Mutation problems on a helical face of a DUF2007 domain protein

The target is a DUF2007 domain-containing protein from Hyphomicrobium sp. Its binding site is mostly helical and poses a mixed chemical problem. V12, L13, A19, L20 and L68 offer greasy surface, Y16 and W71 add aromatic rings, and S15, D10, R22 and D23 bring polarity or charge. A binder must cover the first group without neglecting the last.

Target sequence: MFAELIRTDDAVLVSYVAALLRDRGIQPTILDWNVSQLHGAVGWQPQRILVDDDDWAAARLFLIEAGLGAWISERHHD

The binder is an 83-residue miniprotein that meets this site with two helices and an N-terminal loop.

Starting binder sequence: SMSEEDRRAALKDFLKDLRKFLKRVRALRRRIRKGGKDADEDDKKKLRELLKEYRFLLRGARRLFSSEKEQKEIKDFLKKYGN

This is the structural model for those sequences.
């Protein structure tokens, strides 16, 4: 159903990619995780940008056209 | 395609995250400066990569948020929070 397009700890990259995909009519799903709140210090956790499986190939091409190919997650094919 | 309201929200989110990103850059620069000649080479490499990504993403954002109003907002942000 969903496929991971990008996994990164770069929040500005996530915001940009989300805007790019929405502009292209592709709906992103952003997943965040916080690992620790024990001492007010937190390690950054990767954010994941997911898209519908049906959109993954088009989203990948849009990212490549935008020069973001190096950030695309490994192929999710089984 | 985004509506004008969706574009405004997206730009706001991008600049909010960019401000946090710039705080990280400043902190890393400070750590490298504090280390002097003993500064961690991994930190220096990370800073170069962050600045490269920053310039690339900013250029992409200027193309995406191309209206005169959006361009002015980006310019004003950089004047306030950029180097």
């Amino acid at each position: 159903m969903f496929a991971e397009l990008i996994r990164t700890d770069d929040a500005v990259l996530v915001s940009y990619v989300a805007a790019l995909l929405r502009d292209r009519g592709i709906q992103p799903t952003i997943l965040d995780w916080n690992v620790s709140q024990l001492h007010g210090a937190v390690g950054w956790q990767p954010q994941r940008i997911l898209v519908d499986d049906d959109d993954w190939a088009a989203a990948r091409l849009f990212l490549i056209e935008a020069g973001l190919g190096a950030w695309i997650s490994e192929r999710h094919h089984d | 395609s985004m509506s004008e309201e969706d574009r405004r929200a997206a730009l706001k989110d991008f600049l909010k995250d960019l401000r946090k990103f710039l705080k990280r850059v400043r902190a890393l620069r400070r750590r490298i400066r504090k280390g002097g000649k003993d500064a961690d080479e991994d930190d220096k490499k990370k800073l170069r990569e962050l600045l490269k990504e920053y310039r690339f993403l900013l250029r992409g954002a200027r193309r995406l948020f191309s209206s005169e109003k959006e361009q002015k907002e980006i310019k004003d942000f950089l004047k306030k929070y950029g180097n």

All structures and binding verdicts below are computed, not measured, so whether any candidate really binds is unknown. Each candidate is compared with the baseline, the best design so far.

1. Q: Binder residue F21, on helix 1, packs against target V12. What does the mutation F to L at position 21 do?
A: It is predicted to weaken binding, so the starting design remains the baseline. The model gives no reliable placement for L21, and the contacts offer no clear reason for the loss.

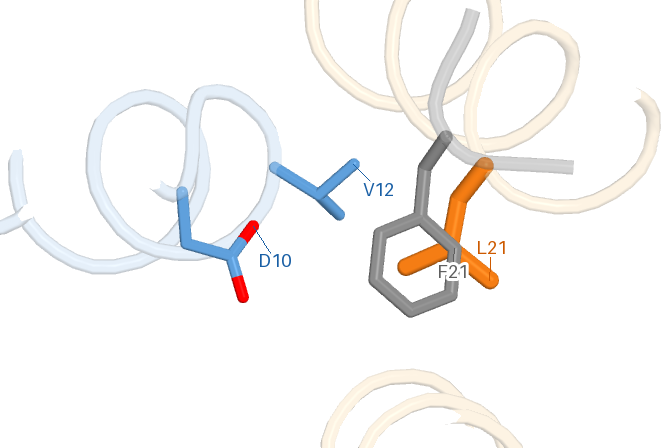
Close-up of F to L at binder position 21, with the old side chain gray, the new one orange and target residues D10 and V12 blue. The close-ups each come from a single predicted structure, whose polar contacts are dashed; a bond that most other predictions lack is treated as absent in the text.

2. Q: On helix 2, binder L57 sits against target V12, L13 and Y16. What follows from L to I at position 57, which keeps the side chain greasy and the same size but moves its branch?
A: Binding is predicted to strengthen greatly, and I57 joins the baseline. It touches the same three target residues as before, so the contact list doesn't explain the gain; a better fit of the new shape is only a possibility.

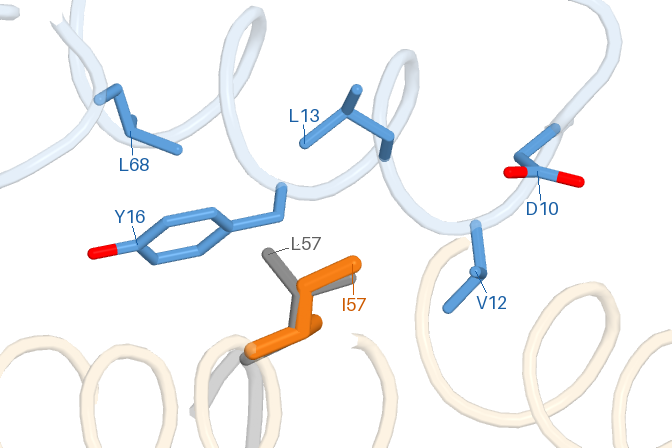
Close-up of L to I at binder position 57, with target residues D10, V12, L13, Y16 and L68.

3. Q: Binder M2, in the N-terminal loop, lies against target R22 and D23. Can L replace M at position 2?
A: This candidate is predicted to weaken binding sharply, and the baseline keeps M2. No trustworthy contacts can be read for L2. Leucine is shorter and less flexible than methionine, which may leave it less able to cover this charged edge.

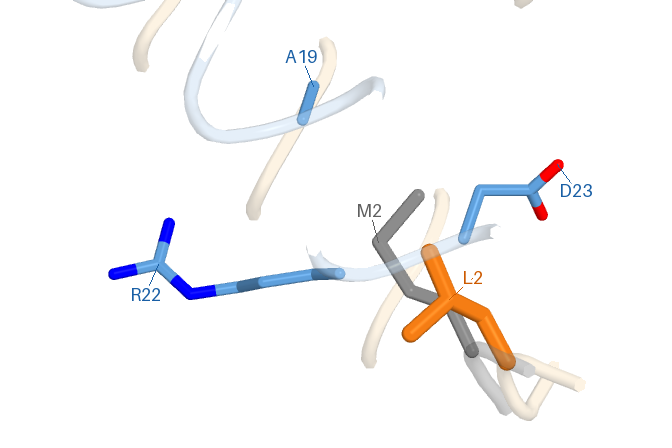
Close-up of M to L at binder position 2, laid onto the earlier design's pose, with target residues A19, R22 and D23.

4. Q: Binder D17, on helix 1, packs on target A11, V12 and S15 and hydrogen-bonds to S15. What happens with D to A at position 17?
A: A large predicted weakening of binding results, so D17 stays. The position of A17 is uncertain in the model, but alanine's side chain can't form a hydrogen bond, and losing the one to S15 is a likely part of the cost.

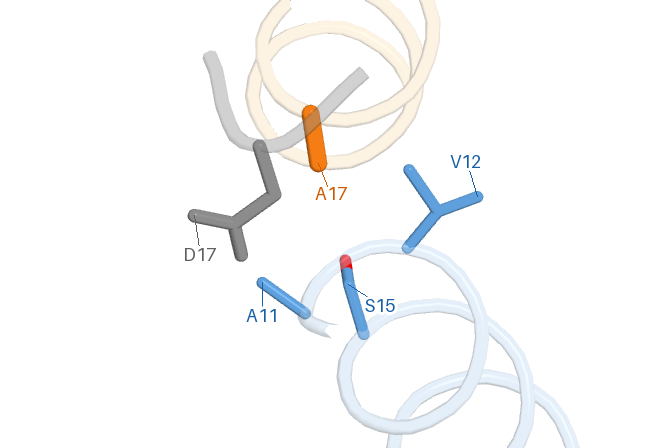
Close-up of D to A at binder position 17, with target residues A11, V12 and S15.

5. Q: Binder F14, also on helix 1, covers target V12, S15 and Y16. How does the small, partly polar side chain of T do at position 14?
A: Far worse: the mutation is predicted to weaken binding strongly, and F14 is retained. The model doesn't settle on a pose for T14. Threonine probably fills too little of the space that the phenyl ring occupied.

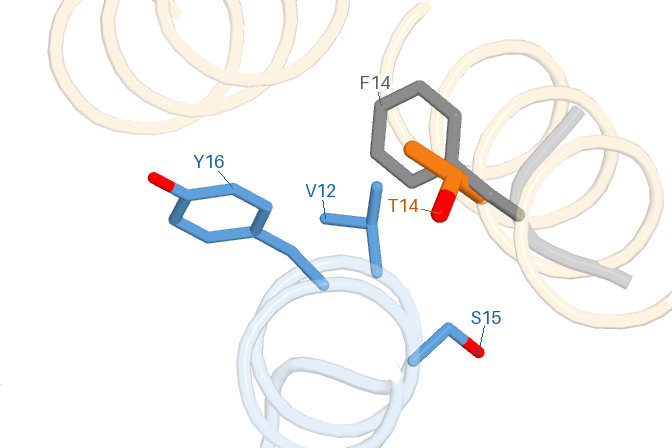
Close-up of F to T at binder position 14, laid onto the earlier design's pose, with target residues V12, S15 and Y16.

6. Q: Two mutations come together: F to W at position 56 and F to A at position 65. In the baseline, binder F56 on helix 2 packs on target G67, L68 and W71, while F65, in a loop, makes only slight contact with A19. What is their joint effect?
A: Together they are predicted to weaken binding by a wide margin, and neither is kept. Neither new residue is placed with confidence. Tryptophan may be too bulky and alanine too small, but this candidate can't separate the two effects.

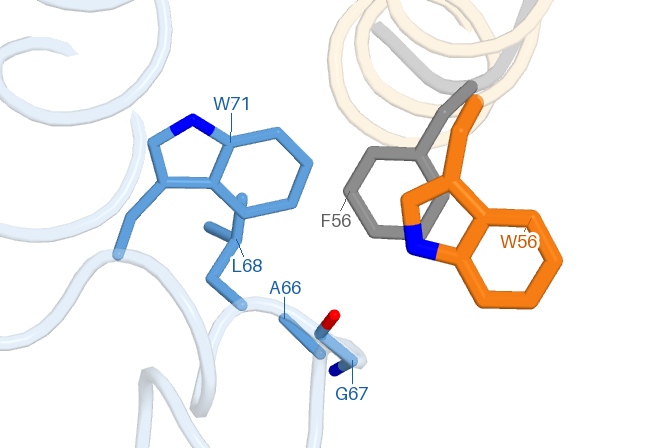
Close-up of F to W at binder position 56, laid onto the earlier design's pose, with target residues A66, G67, L68 and W71.

7. Q: Helix 1 now takes F to H at position 14 and F to V at position 21. The old F14 touches target V12, S15 and Y16, and the old F21 touches V12. Does the pair serve as well?
A: No; binding is predicted to weaken greatly, and both phenylalanines stay in the baseline. The new contacts can't be read with confidence. Histidine is smaller and more polar than phenylalanine, which may suit the greasy part of this patch poorly, though the share owed to V21 is unknown.

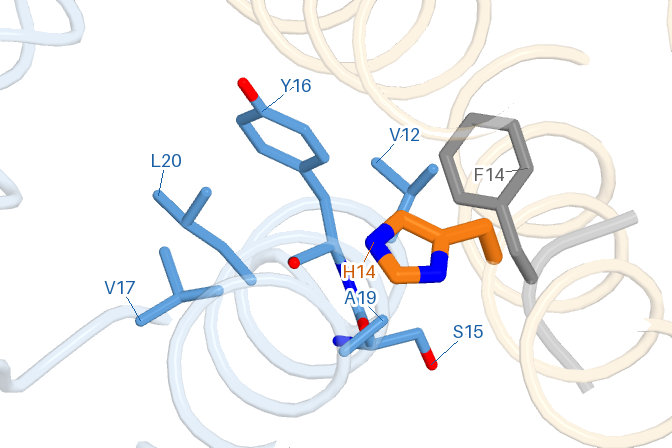
Close-up of F to H at binder position 14, laid onto the earlier design's pose, with target residues V12, S15, Y16, V17, A19 and L20.

8. Q: Binder G60 and A61, neighbors on helix 2, each graze target Y16. What do G to N at position 60 and A to S at position 61 do together?
A: The pair is predicted to weaken binding severely, so G60 and A61 remain. The model is unsure where N60 and S61 lie. Added bulk near Y16 may crowd the interface, but the blame can't be divided here.

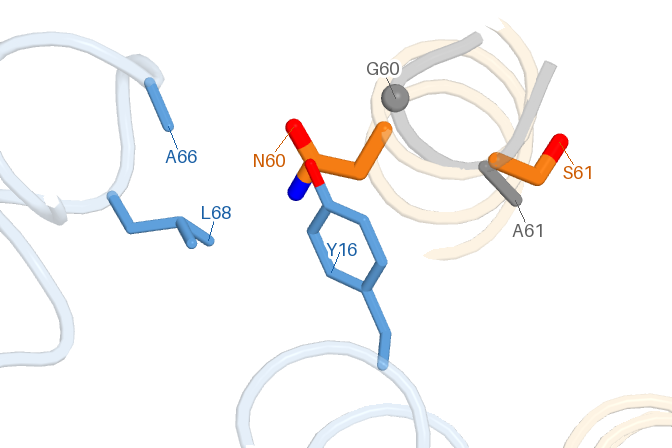
Close-up of G to N at binder position 60 and A to S at position 61, laid onto the earlier design's pose, with target residues Y16, A66 and L68.

9. Q: Back at position 21, where binder F21 packs on target V12, what does F to H do on its own?
A: Predicted binding weakens sharply, and the baseline is unchanged. Yet H21 is still modelled against V12, so the contacts don't account for the size of the loss.

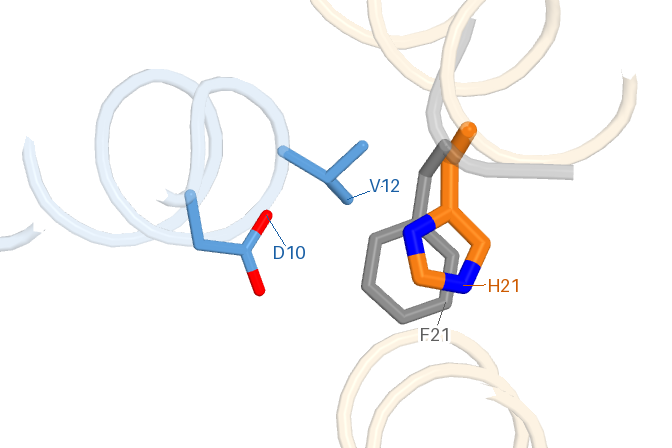
Close-up of F to H at binder position 21, with target residues D10 and V12.

10. Q: Binder A61 lightly touches target Y16. Could A to W at position 61 turn that into a larger aromatic contact?
A: Not according to the prediction, which has binding weaken strongly; A61 is kept. No clear pose emerges for W61. The probable reason is size, as tryptophan is far larger than alanine and may not fit beside Y16.

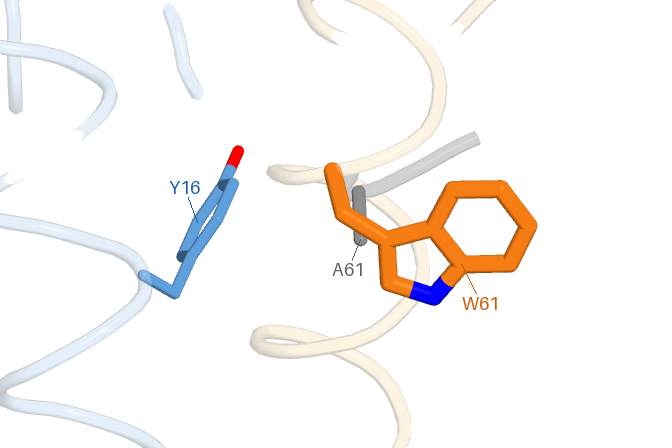
Close-up of A to W at binder position 61, laid onto the earlier design's pose, with target residue Y16.

11. Q: What does the smallest polar step, G to S at position 60, do by itself where binder G60 brushes target Y16?
A: Even this is predicted to weaken binding greatly, and the glycine stays. S60 has no dependable placement. Perhaps there is little room here for any side chain.

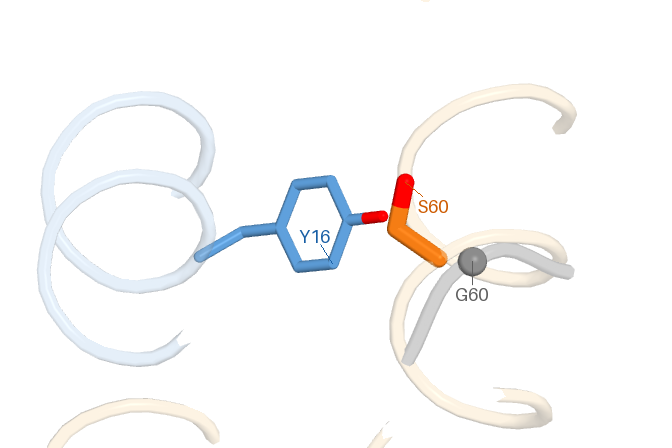
Close-up of G to S at binder position 60, laid onto the earlier design's pose, with target residue Y16.

12. Q: Binder F14 packs on target V12, S15 and Y16. If greasiness is all that matters there, F to L at position 14 should be tolerated. Is it?
A: It isn't: this candidate, too, is predicted to weaken binding by a large margin, and F14 stays. L14 can't be placed confidently. Leucine is greasy but lacks an aromatic ring, which suggests that the ring itself matters.

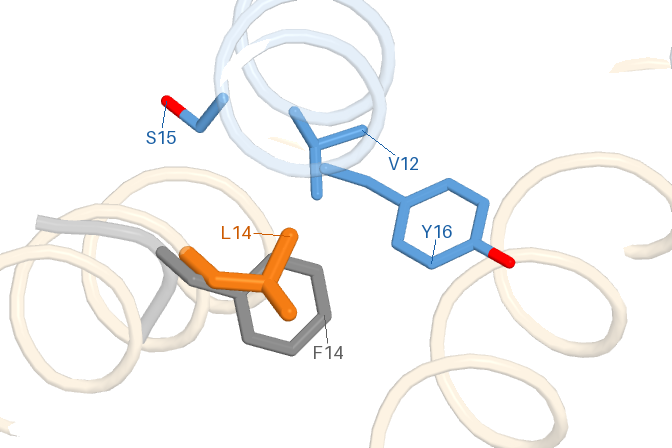
Close-up of F to L at binder position 14, laid onto the earlier design's pose, with target residues V12, S15 and Y16.

13. Q: Binder E53, on helix 2, sits close to target D10, and both are negatively charged. What does E to K at position 53 change?
A: The mutation is predicted to strengthen binding, and K53 enters the baseline. K53 now packs on D10 and forms a salt bridge with it. Swapping repulsion for attraction is the likely reason.

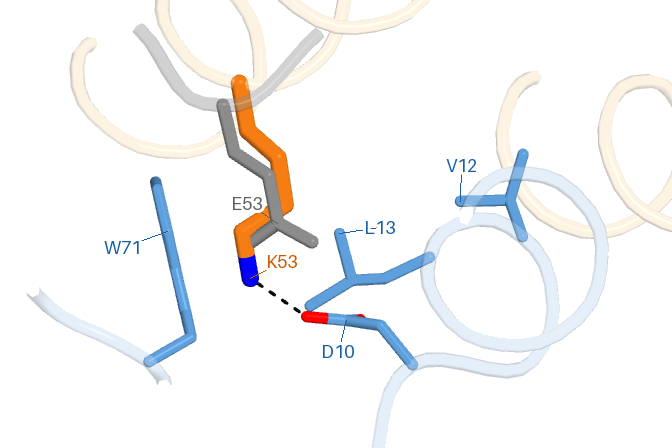
Close-up of E to K at binder position 53, with target residues D10, V12, L13 and W71.

14. Q: I to V at position 57 trims a residue that packs on target V12, L13 and Y16, while F to L at position 65 alters one that barely reaches A19. How does this double candidate fare?
A: Badly, with binding predicted to weaken sharply; I57 and F65 are kept. Neither replacement has a confident position. Valine is smaller than isoleucine and may fill the site less well, but L65 could share the blame.

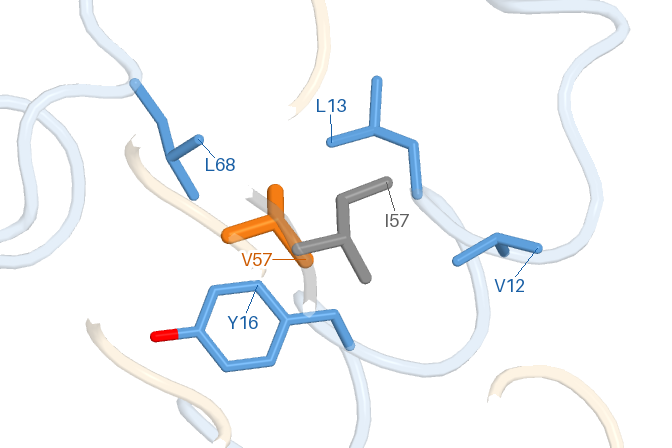
Close-up of I to V at binder position 57, with target residues V12, L13, Y16 and L68.

15. Q: Two charges go at once, through D to N at position 17 and K to M at position 53. Binder D17 packs on target A11, V12 and S15 and hydrogen-bonds to S15; K53 has its salt bridge with D10. Is the exchange worthwhile?
A: The pair is predicted to strengthen binding, and both mutations are carried forward. N17 keeps the hydrogen bond to S15 and its packing on A11 and V12. M53 gives up the salt bridge but packs on D10 and W71, and binder D13 gains a hydrogen bond to S15. Greasy contact with W71 may repay the lost charge pair, though the two mutations aren't tested apart.

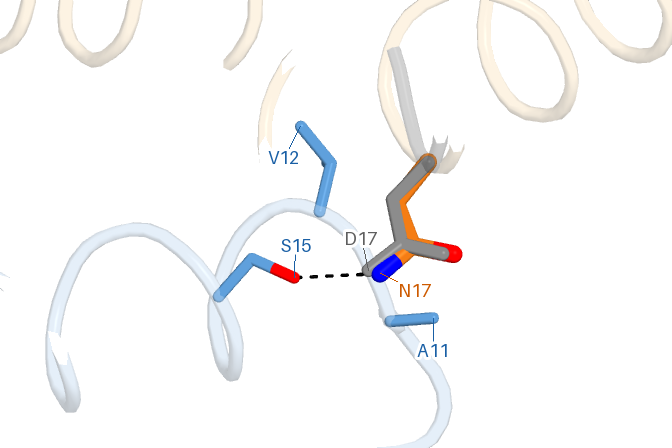
Close-up of D to N at binder position 17, with target residues A11, V12 and S15.

16. Q: The last pair is F to Q at position 21 and F to I at position 56. Binder F21 packs on target V12, and F56 on G67 and L68. What do they do together?
A: Binding is predicted to strengthen, and both join the baseline. Q21 still packs on V12, while I56 reaches G67, L68 and W71. Nearby, M53 adds contact with L13, and binder Y54 packs on D10 and hydrogen-bonds to it, although R24 loses its salt bridge with D10. The wider contact around W71 and D10 may outweigh that loss, but neither mutation can claim the credit alone.

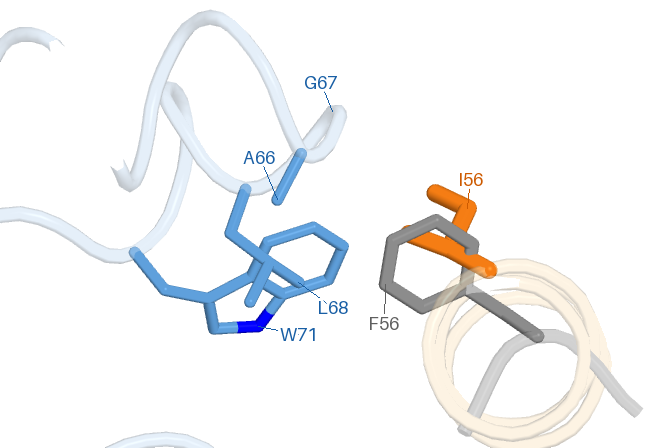
Close-up of F to I at binder position 56, with target residues A66, G67, L68 and W71.

This last candidate is the best overall, and its binding is predicted to be far stronger than the starting design's. It differs from the start by N17, Q21, M53, I56 and I57.

Final binder sequence: SMSEEDRRAALKDFLKNLRKQLKRVRALRRRIRKGGKDADEDDKKKLRELLKMYRIILRGARRLFSSEKEQKEIKDFLKKYGN

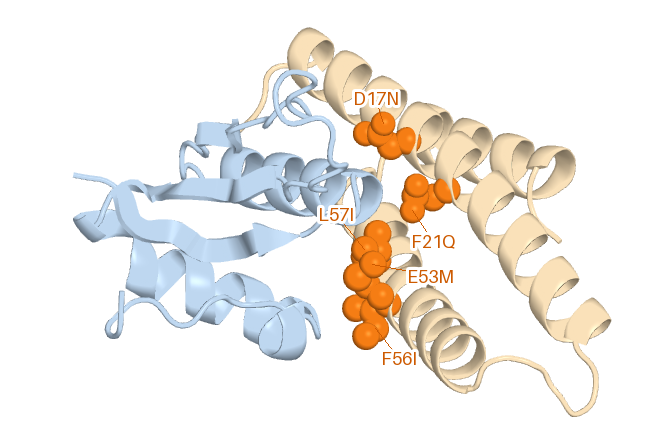
The whole final complex, with the target pale blue, the binder pale orange and the side chains that differ from the start shown as orange spheres.

What does this target want from a binder? The predictions favor a large, greasy aromatic at position 14, over V12, S15 and Y16; T and L both fail there, as does H in a paired test. Position 57 favors isoleucine over leucine, and probably over valine. Position 17 needs a side chain that can hydrogen-bond to S15, as D and N do and A can't. Near D10, position 53 should avoid negative charge: K improves on E, and M does well alongside N17. Position 2 favors methionine over leucine beside R22 and D23.

Beside Y16, the predictions favor keeping G60 and the small A61, and avoiding added bulk. Position 56 accepts isoleucine against L68 and W71, while tryptophan is doubtful, having been tried only with A65. Position 21 resists a simple rule: L and H alone do worse than F, yet Q is accepted together with I56.